Scientist: The target is a phosphopantetheine-binding protein from Pseudomonas: MNTEITKRVFAIVRNHLPADSFATAFDSDTELQTLGLDSLAVAGVIVSLEETFGLRFPSQRITRQTFESVRTICAAIEDLVVAASAASQP

The starting nanobody, numbered sequentially along the chain: QVQLQESGGGLVQAGGSLRLSCAASGRTDRIKISGWFRQAPGKEREFVAAIVFVISRTYDADSVKGRFAISRDNAKNTVYLQMNSLKPEDTAVYYCAAVNRIVKVNIAEKYRYWGQGTQVTVSS

A model of the two together, with the target as the first chain:
């Protein structure tokens, strides 16, 4: 698991949850809908992720499965970074 | 603004080693990828190696794989290219480059910031 990606995703997600609900308690597997992350908050998370990581989410990646948990968001970020930057993929 | 300065180039015998450094200054907190390119006289600029900062993943051109290694010192905003088992074919001007976006690492036109280059000459 990439520690730097994980730290940044936690911080971004925490900033879009209801105040004080789970700032320090939830883990990478916690379902974000149960923490109160609604569709408007997901849009804000996407913007923050794209700015923080310098990437764009393709529309096919903007799904409930992608934004289910911190773990699934991190996996998507890793996939996008690898696909965009791989020297073997011209 | 980001400024890049290479150092560590010079003359070395075949089979020898050199370590290039690329010191970054300015708004370095936004850099996502740093890389090395080289250009020999009469040839096109060629990808050598890159590091994607957020995943600490390195990429090497096939021509240098196993001989060159890129690394980063986060505390010093410095990226290194360790060059071992040098060959006369490695003779070139080596350029450090950086960009504040995730891009394909081997496409020179995607890099925004460039150093002035440092000469590496490998004699046989």
């Amino acid at each position: 698991m990439n520690t730097e990606i994980t730290k940044r995703v936690f911080a971004i997600v925490r900033n879009h949850l209801p105040a004080d609900s789970f700032a320090t308690a939830f883990d990478s597997d916690t379902e974000l809908q149960t923490l109160g992350l609604d569709s408007l908050a997901v849009a804000g998370v996407i913007v923050s992720l794209e700015e923080t990581f310098g990437l764009r989410f393709p529309s096919q990646r903007i799904t409930r499965q992608t934004f289910e948990s911190v773990r699934t968001i991190c996996a998507a970020i890793e996939d996008l970074v690898v696909a965009a930057s791989a020297a073997s993929q011209p | 603004q980001v400024q890049l300065q290479e150092s560590g180039g010079g003359l070395v015998q075949a089979g020898g080693s050199l370590r290039l450094s690329c010191a970054a200054s300015g708004r370095t907190d936004r850099i996502k990828i740093s890389g090395w390119f080289r250009q020999a006289p009469g040839k096109e600029r060629e990808f050598v190696a890159a590091i994607v900062f957020v995943i600490s993943r390195t990429y090497d051109a096939d021509s240098v794989k196993g001989r060159f290694a890129i690394s980063r010192d986060n505390a010093k905003n410095t990226v290194y290219l360790q060059m071992n088992s040098l060959k006369p074919e490695d003779t070139a001007v080596y350029y450090c480059a950086a960009v504040n976006r995730i891009v394909k690492v081997n496409i020179a036109e995607k890099y925004r910031y460039w150093g002035q280059g440092t000469q590496v000459t490998v004699s046989s």

Colleague: All structures and binding changes here come from a model's predictions for each variant, not from measurements.

Scientist: Compare the N100H candidate, mutated in CDR3, with the starting design. Which binds more tightly?

Colleague: The starting design, by a wide predicted margin, so it remains the running best. Binder Asn100 has no steady target contact, yet with histidine the model cannot settle on a complex. The contacts don't explain this.

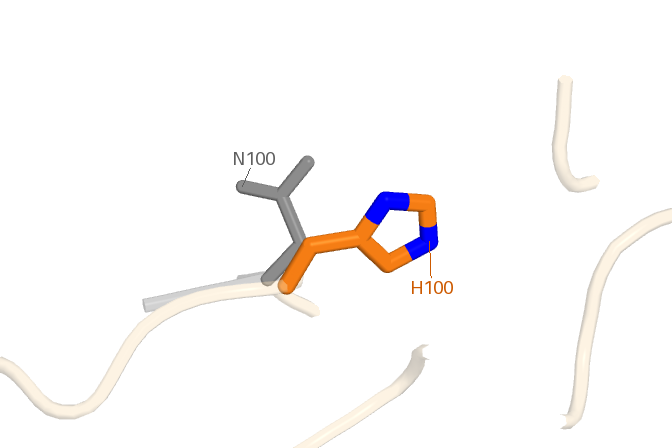
N100H, with no target residue close enough to draw; close-ups show old side chains in gray, new ones in orange and target residues in blue. Each close-up shows one of several predicted models, with close polar atoms joined by dashes; the text counts only contacts that most of the models share.

Scientist: Does combining R30M in CDR1, V54I in CDR2 and R101W in CDR3 damage binding?

Colleague: It does; predicted binding suffers badly, with no reliable placement. Binder Val54 normally rests against target Ile5 and Phe53, while the replaced arginines contribute little contact. No single mutation can be blamed, and all are dropped.

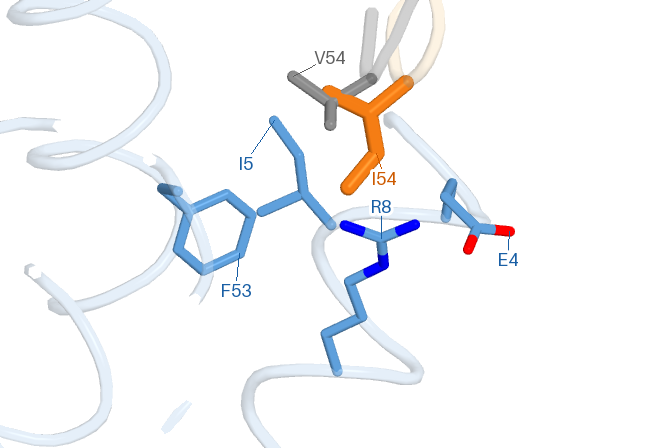
V54I beside target Glu4, Ile5, Arg8 and Phe53.

Scientist: Can you tell me whether I55N, in CDR2, improves affinity?

Colleague: No, predicted affinity drops sharply, and the binder's position becomes uncertain. Its Ile55 lies against target Val81, and a polar amide is probably a poor partner for that hydrocarbon side chain. Isoleucine stays.

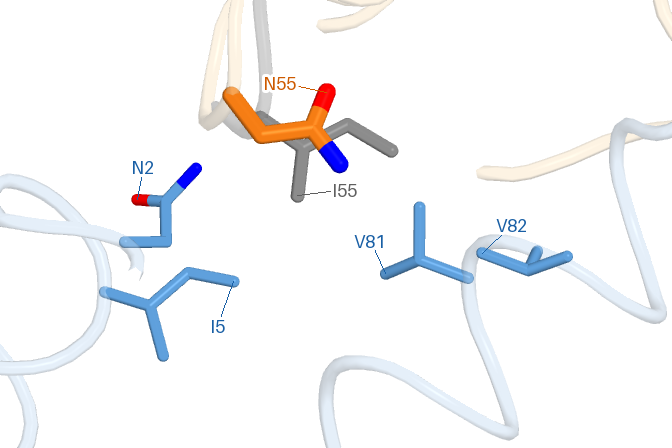
I55N beside target Asn2, Ile5, Val81 and Val82.

Scientist: Would K104V, in CDR3, strengthen the grip?

Colleague: Yes, greatly, in the prediction. Binder Lys104 reaches the backbone of target Gln89 and Pro90. Valine gives up those hydrogen bonds, keeps the backbone bond to target Ala84 and nestles against Ala87 and Ser88. Binder Ile102 also gains contact with target Ala84 and Ser85, and binder Asn106 bonds to the target's Ser88 backbone. A compact side chain may let the loop sit closer. This becomes the running best.

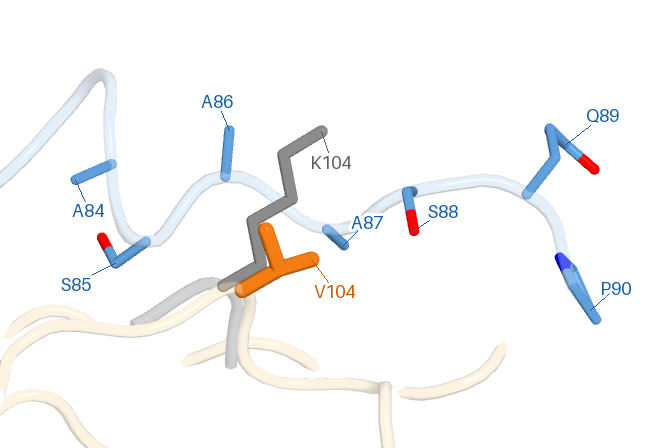
K104V along target residues Ala84 to Pro90.

Scientist: How does binding shift, if at all, with V52H in CDR2 and V105M in CDR3?

Colleague: It shifts far downward in the model, which finds no convincing complex. Binder Val52 only grazes target Val81 and Ser85, while binder Val105 bonds backbone to backbone with Ser85 and touches Ala87. Either larger replacement might crowd the area around Ser85. Both valines stay.

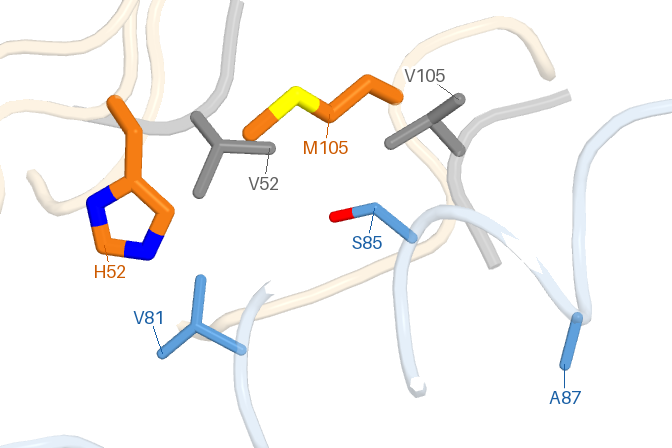
V105M and V52H beside target Val81, Ser85 and Ala87.

Scientist: Evaluate V103T with V104R, both in CDR3: better, worse or equivalent?

Colleague: Predicted to be much worse, with no dependable pose, so both are dropped. Binder Val103 only skims the target. Arginine puts a long, charged chain back at 104, where valine fits against target Ala87 and Ser88. That is a plausible culprit, though threonine may contribute.

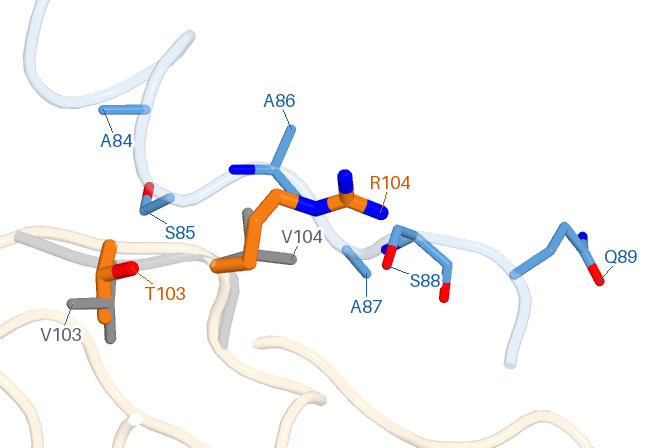
V104R and V103T along target residues Ala84 to Gln89.

Scientist: Which binds more tightly, the running best or a candidate with Y59D in CDR2 plus I102Y and V104T in CDR3?

Colleague: The running best, the model predicts. Binder Asp59 lacks tyrosine's hydrogen bond to target Ser85, although binder Arg57 picks up that partner. Tyr102 and Thr104 on the binder lose their backbone bonds to target Gly54 and Ala84, respectively. Binder Lys32 also loses its bond to target Thr52, so the loosening seems widespread.

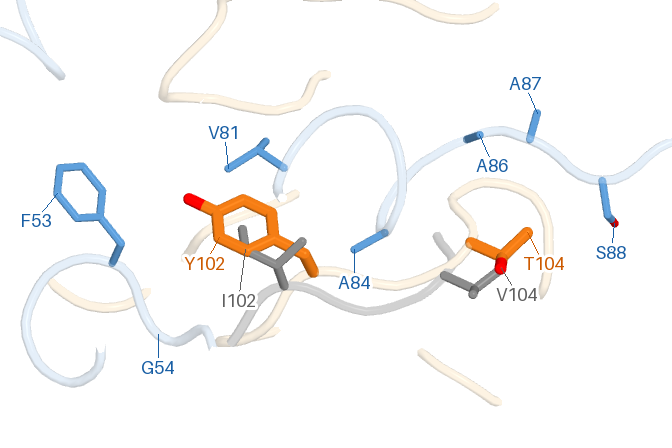
I102Y and V104T beside target Phe53, Gly54, Val81, Ala84 and Ala87.

Scientist: Assess whether Y59N, I102L and V105T together damage binding.

Colleague: They do; predicted binding suffers, and none is kept. Binder Leu102 preserves the backbone bond to target Gly54 and reaches Leu55. But binder Asn59 and Thr105 both lose hydrogen bonds to target Ser85, and the new ones from binder Arg57 apparently don't compensate.

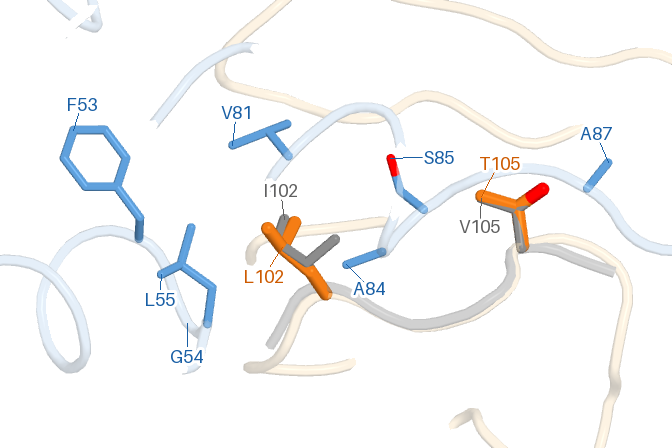
I102L and V105T beside target Gly54, Leu55, Val81, Ser85 and Ala87.

Scientist: Does I33V in CDR1, with V105I, improve affinity?

Colleague: No, computed affinity falls steeply, and no clear binding mode emerges. Binder Ile33 only brushes target Ser85. Isoleucine adds just one carbon at 105, so space against target Ser85 and Ala87 may be tight, but the mutations can't be separated. Neither stays.

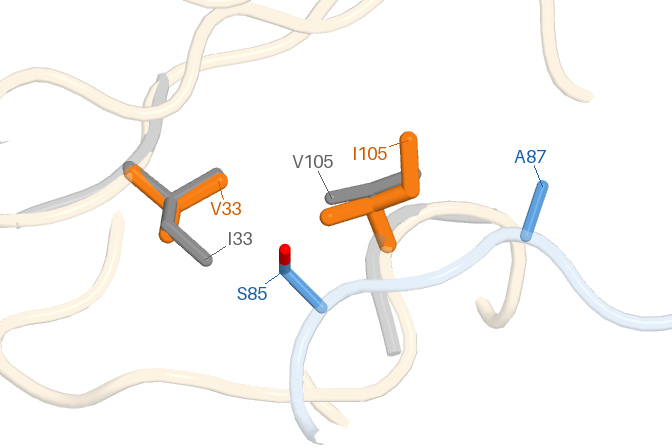
V105I and I33V beside target Ser85 and Ala87.

Scientist: Would V54I with N106D, in CDR3, strengthen the grip?

Colleague: Yes, it strengthens predicted binding. Binder Ile54 keeps valine's backbone bond to target Asn2 and its contacts with Glu4, Phe53 and Val81, while adding Ile5 and Arg8. Binder Asp106 retains the bond to the target's Ser88 backbone and adds bonds to that serine's side chain and the Gln89 backbone. Fuller packing and a good hydrogen-bond acceptor could both help. The pair joins the running best, so V54I's earlier loss evidently depended on context.

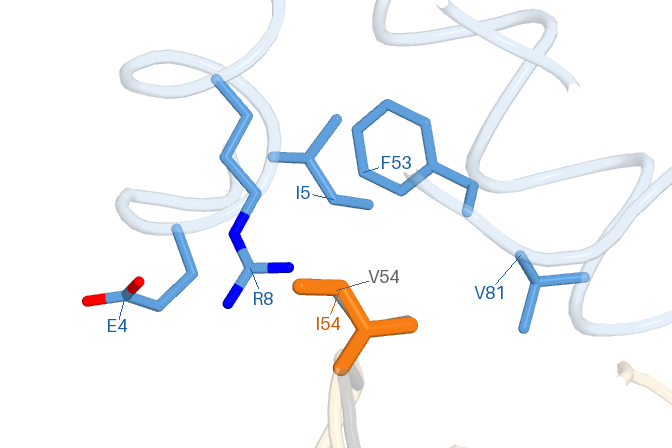
V54I beside target Glu4, Ile5, Arg8, Phe53 and Val81.

Scientist: How does binding shift with K32V in CDR1, plus V104L and D106L?

Colleague: Far downward, by prediction, so all are discarded. Binder Val32 removes a positive charge near target Arg8, but also the bond to Thr52 and most contact with Phe53. Binder Leu104 loses contact with target Ala87 and Ser88, and binder Leu106 has no polar group to replace aspartate's hydrogen bonds.

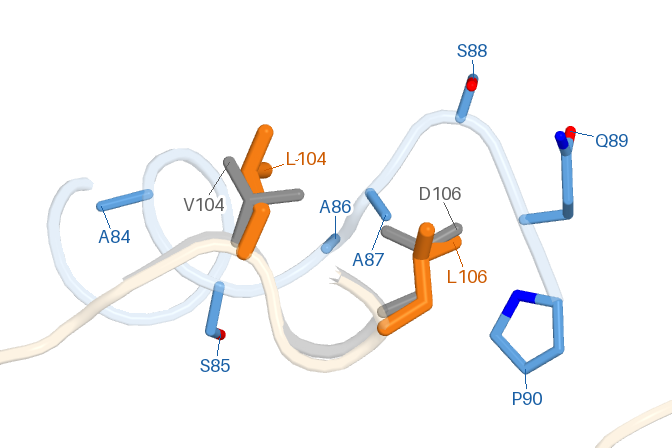
V104L and D106L along target residues Ala84 to Pro90.

Scientist: Evaluate R101W with D106N: better, worse or equivalent?

Colleague: Much worse in the model, which cannot place the binder reliably. Its Arg101 only grazes target Gly54, while its Asp106 bonds to target Ser88 and Gln89. Asparagine was tolerated at 106 earlier, so the reversion seems an incomplete explanation. The running best stands.

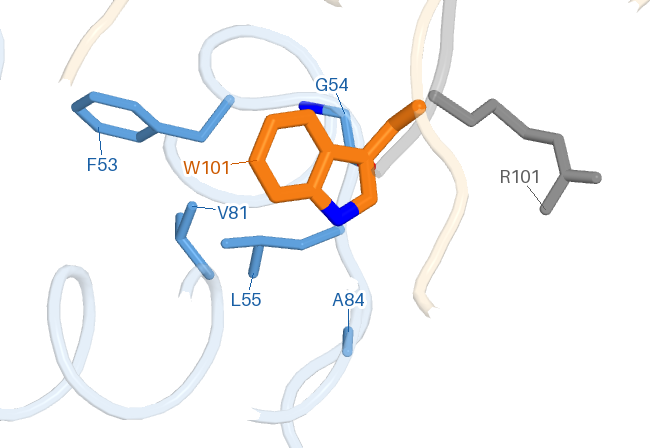
R101W beside target Phe53, Gly54, Leu55, Val81 and Ala84.

Scientist: Compare I55V plus I107V, in CDR3, with the running best. Which binds more tightly?

Colleague: Neither; the predictions look equivalent, so the running best stays. Binder Val55 still meets target Val81, suggesting that a smaller hydrophobic group suffices. Binder position 107 still only skims target Ser88. Binder Tyr59 loses its bond to target Ser85 at no evident cost.

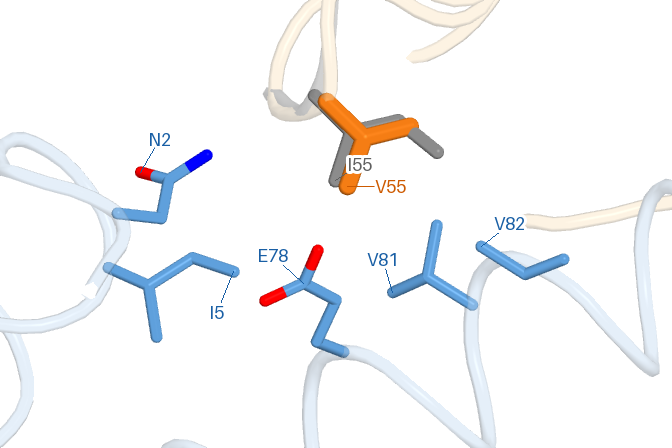
I55V beside target Asn2, Ile5, Glu78, Val81 and Val82.

Scientist: Do I54S and I107S together damage binding?

Colleague: They do, severely, in the prediction, leaving no settled complex. Small, polar serine probably cannot replace binder Ile54 against target Ile5, Phe53 and Val81. Binder Ile107 has much less contact to lose, though its mutation may also matter. Both isoleucines stay.

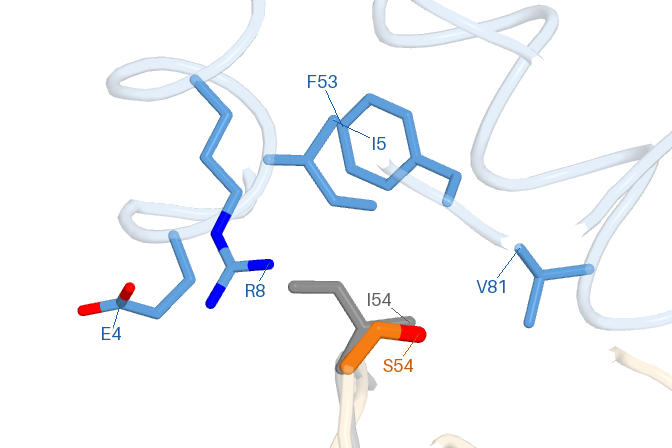
I54S beside target Glu4, Ile5, Arg8, Phe53 and Val81.

Scientist: Can you tell me whether I102F with D106T improves affinity?

Colleague: No, predicted affinity drops heavily, and neither is kept. Like tyrosine before it, binder Phe102 touches target Val81 but loses the Gly54 backbone bond, perhaps because a ring is too bulky. Binder Thr106 gives up the bonds to target Ser88 and Gln89, bonding to Ala87 instead. Binder Lys32 and Ile54 also lose contact with target Phe53.

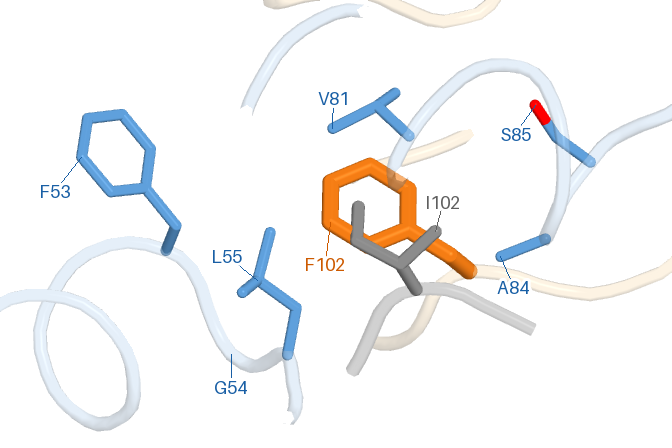
I102F beside target Phe53, Gly54, Leu55, Val81, Ala84 and Ser85.

Scientist: Would R101W, I102Q and V104P together strengthen the grip?

Colleague: Yes, the modelled grip strengthens. Binder Trp101 lies against target Gly54 and Leu55, offering more surface contact than arginine did. Binder Gln102 keeps the Gly54 backbone bond and Val81 contact, and adds a hydrogen bond to the target's Phe53 backbone. Binder Pro104, lacking a backbone NH, loses the bond to target Ala84 and touches only lightly, though it may stiffen the loop. Binder Lys32 and Tyr59 also lose hydrogen bonds. The trio becomes the running best, with shared credit; tryptophan's earlier losses suggest its surroundings matter.

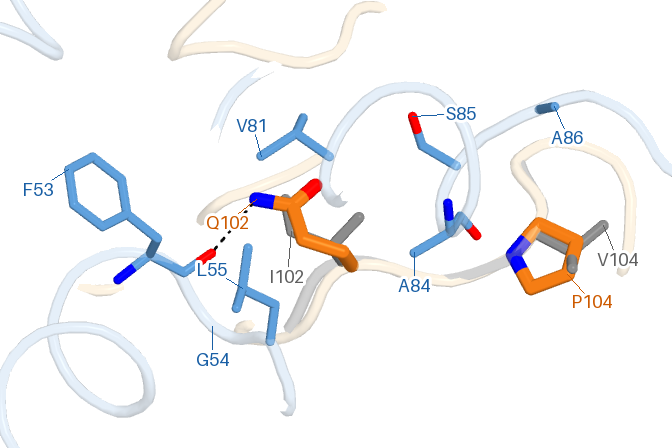
I102Q and V104P beside target Phe53, Gly54, Leu55, Val81 and Ala84.

Scientist: How does binding shift, if at all, with N100F?

Colleague: It hardly shifts in the prediction, so asparagine stays. Either residue at binder position 100 only brushes target Gly54, though binder Ile54 gains contact with target Arg8. A ring is tolerated in this background, which leaves histidine's result unexplained.

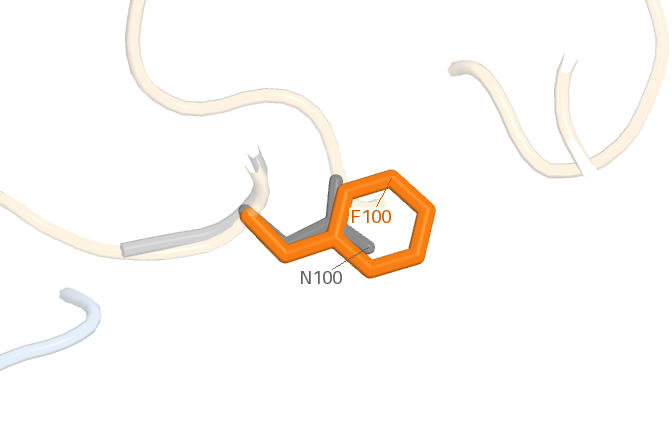
N100F, with no target residue close enough to draw.

Scientist: Which design is best overall?

Colleague: The one carrying V54I, R101W, I102Q, V104P and N106D. It has a confidently modelled interface and is predicted to bind far better than the start: QVQLQESGGGLVQAGGSLRLSCAASGRTDRIKISGWFRQAPGKEREFVAAIVFIISRTYDADSVKGRFAISRDNAKNTVYLQMNSLKPEDTAVYYCAAVNWQVPVDIAEKYRYWGQGTQVTVSS

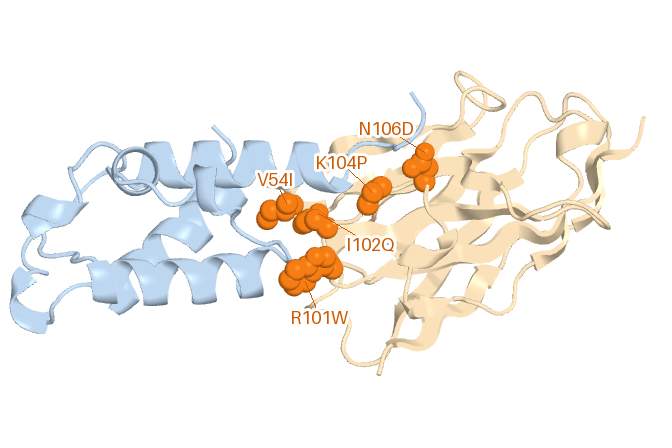
The final complex, with the target pale blue, the binder pale orange and side chains that differ from the start as orange spheres.

Scientist: What does this target want from a binder?

Colleague: The predictions favor branched hydrophobic side chains in CDR2: isoleucine at binder 54 against target Ile5, Phe53 and Val81, and isoleucine or valine at 55 against Val81. Binder Lys32 also contacts target Phe53.

In CDR3, they favor Trp101 paired with Gln102 along target Phe53 to Leu55, with the backbone bond to Gly54 intact. Along target Ala84 to Gln89, they favor compact valine or proline at binder 104, valine at 105 with its backbone bond to Ser85, and aspartate at 106 to accept hydrogen bonds.

They disfavor polar residues at binder 54 and 55, histidine at 100, aromatic rings at 102, long side chains at 104, replacing Val105 and losing the hydrogen bonds at 106. Only N100H, I55N, K104V and N100F appear alone, so the other preferences are inferred from combinations.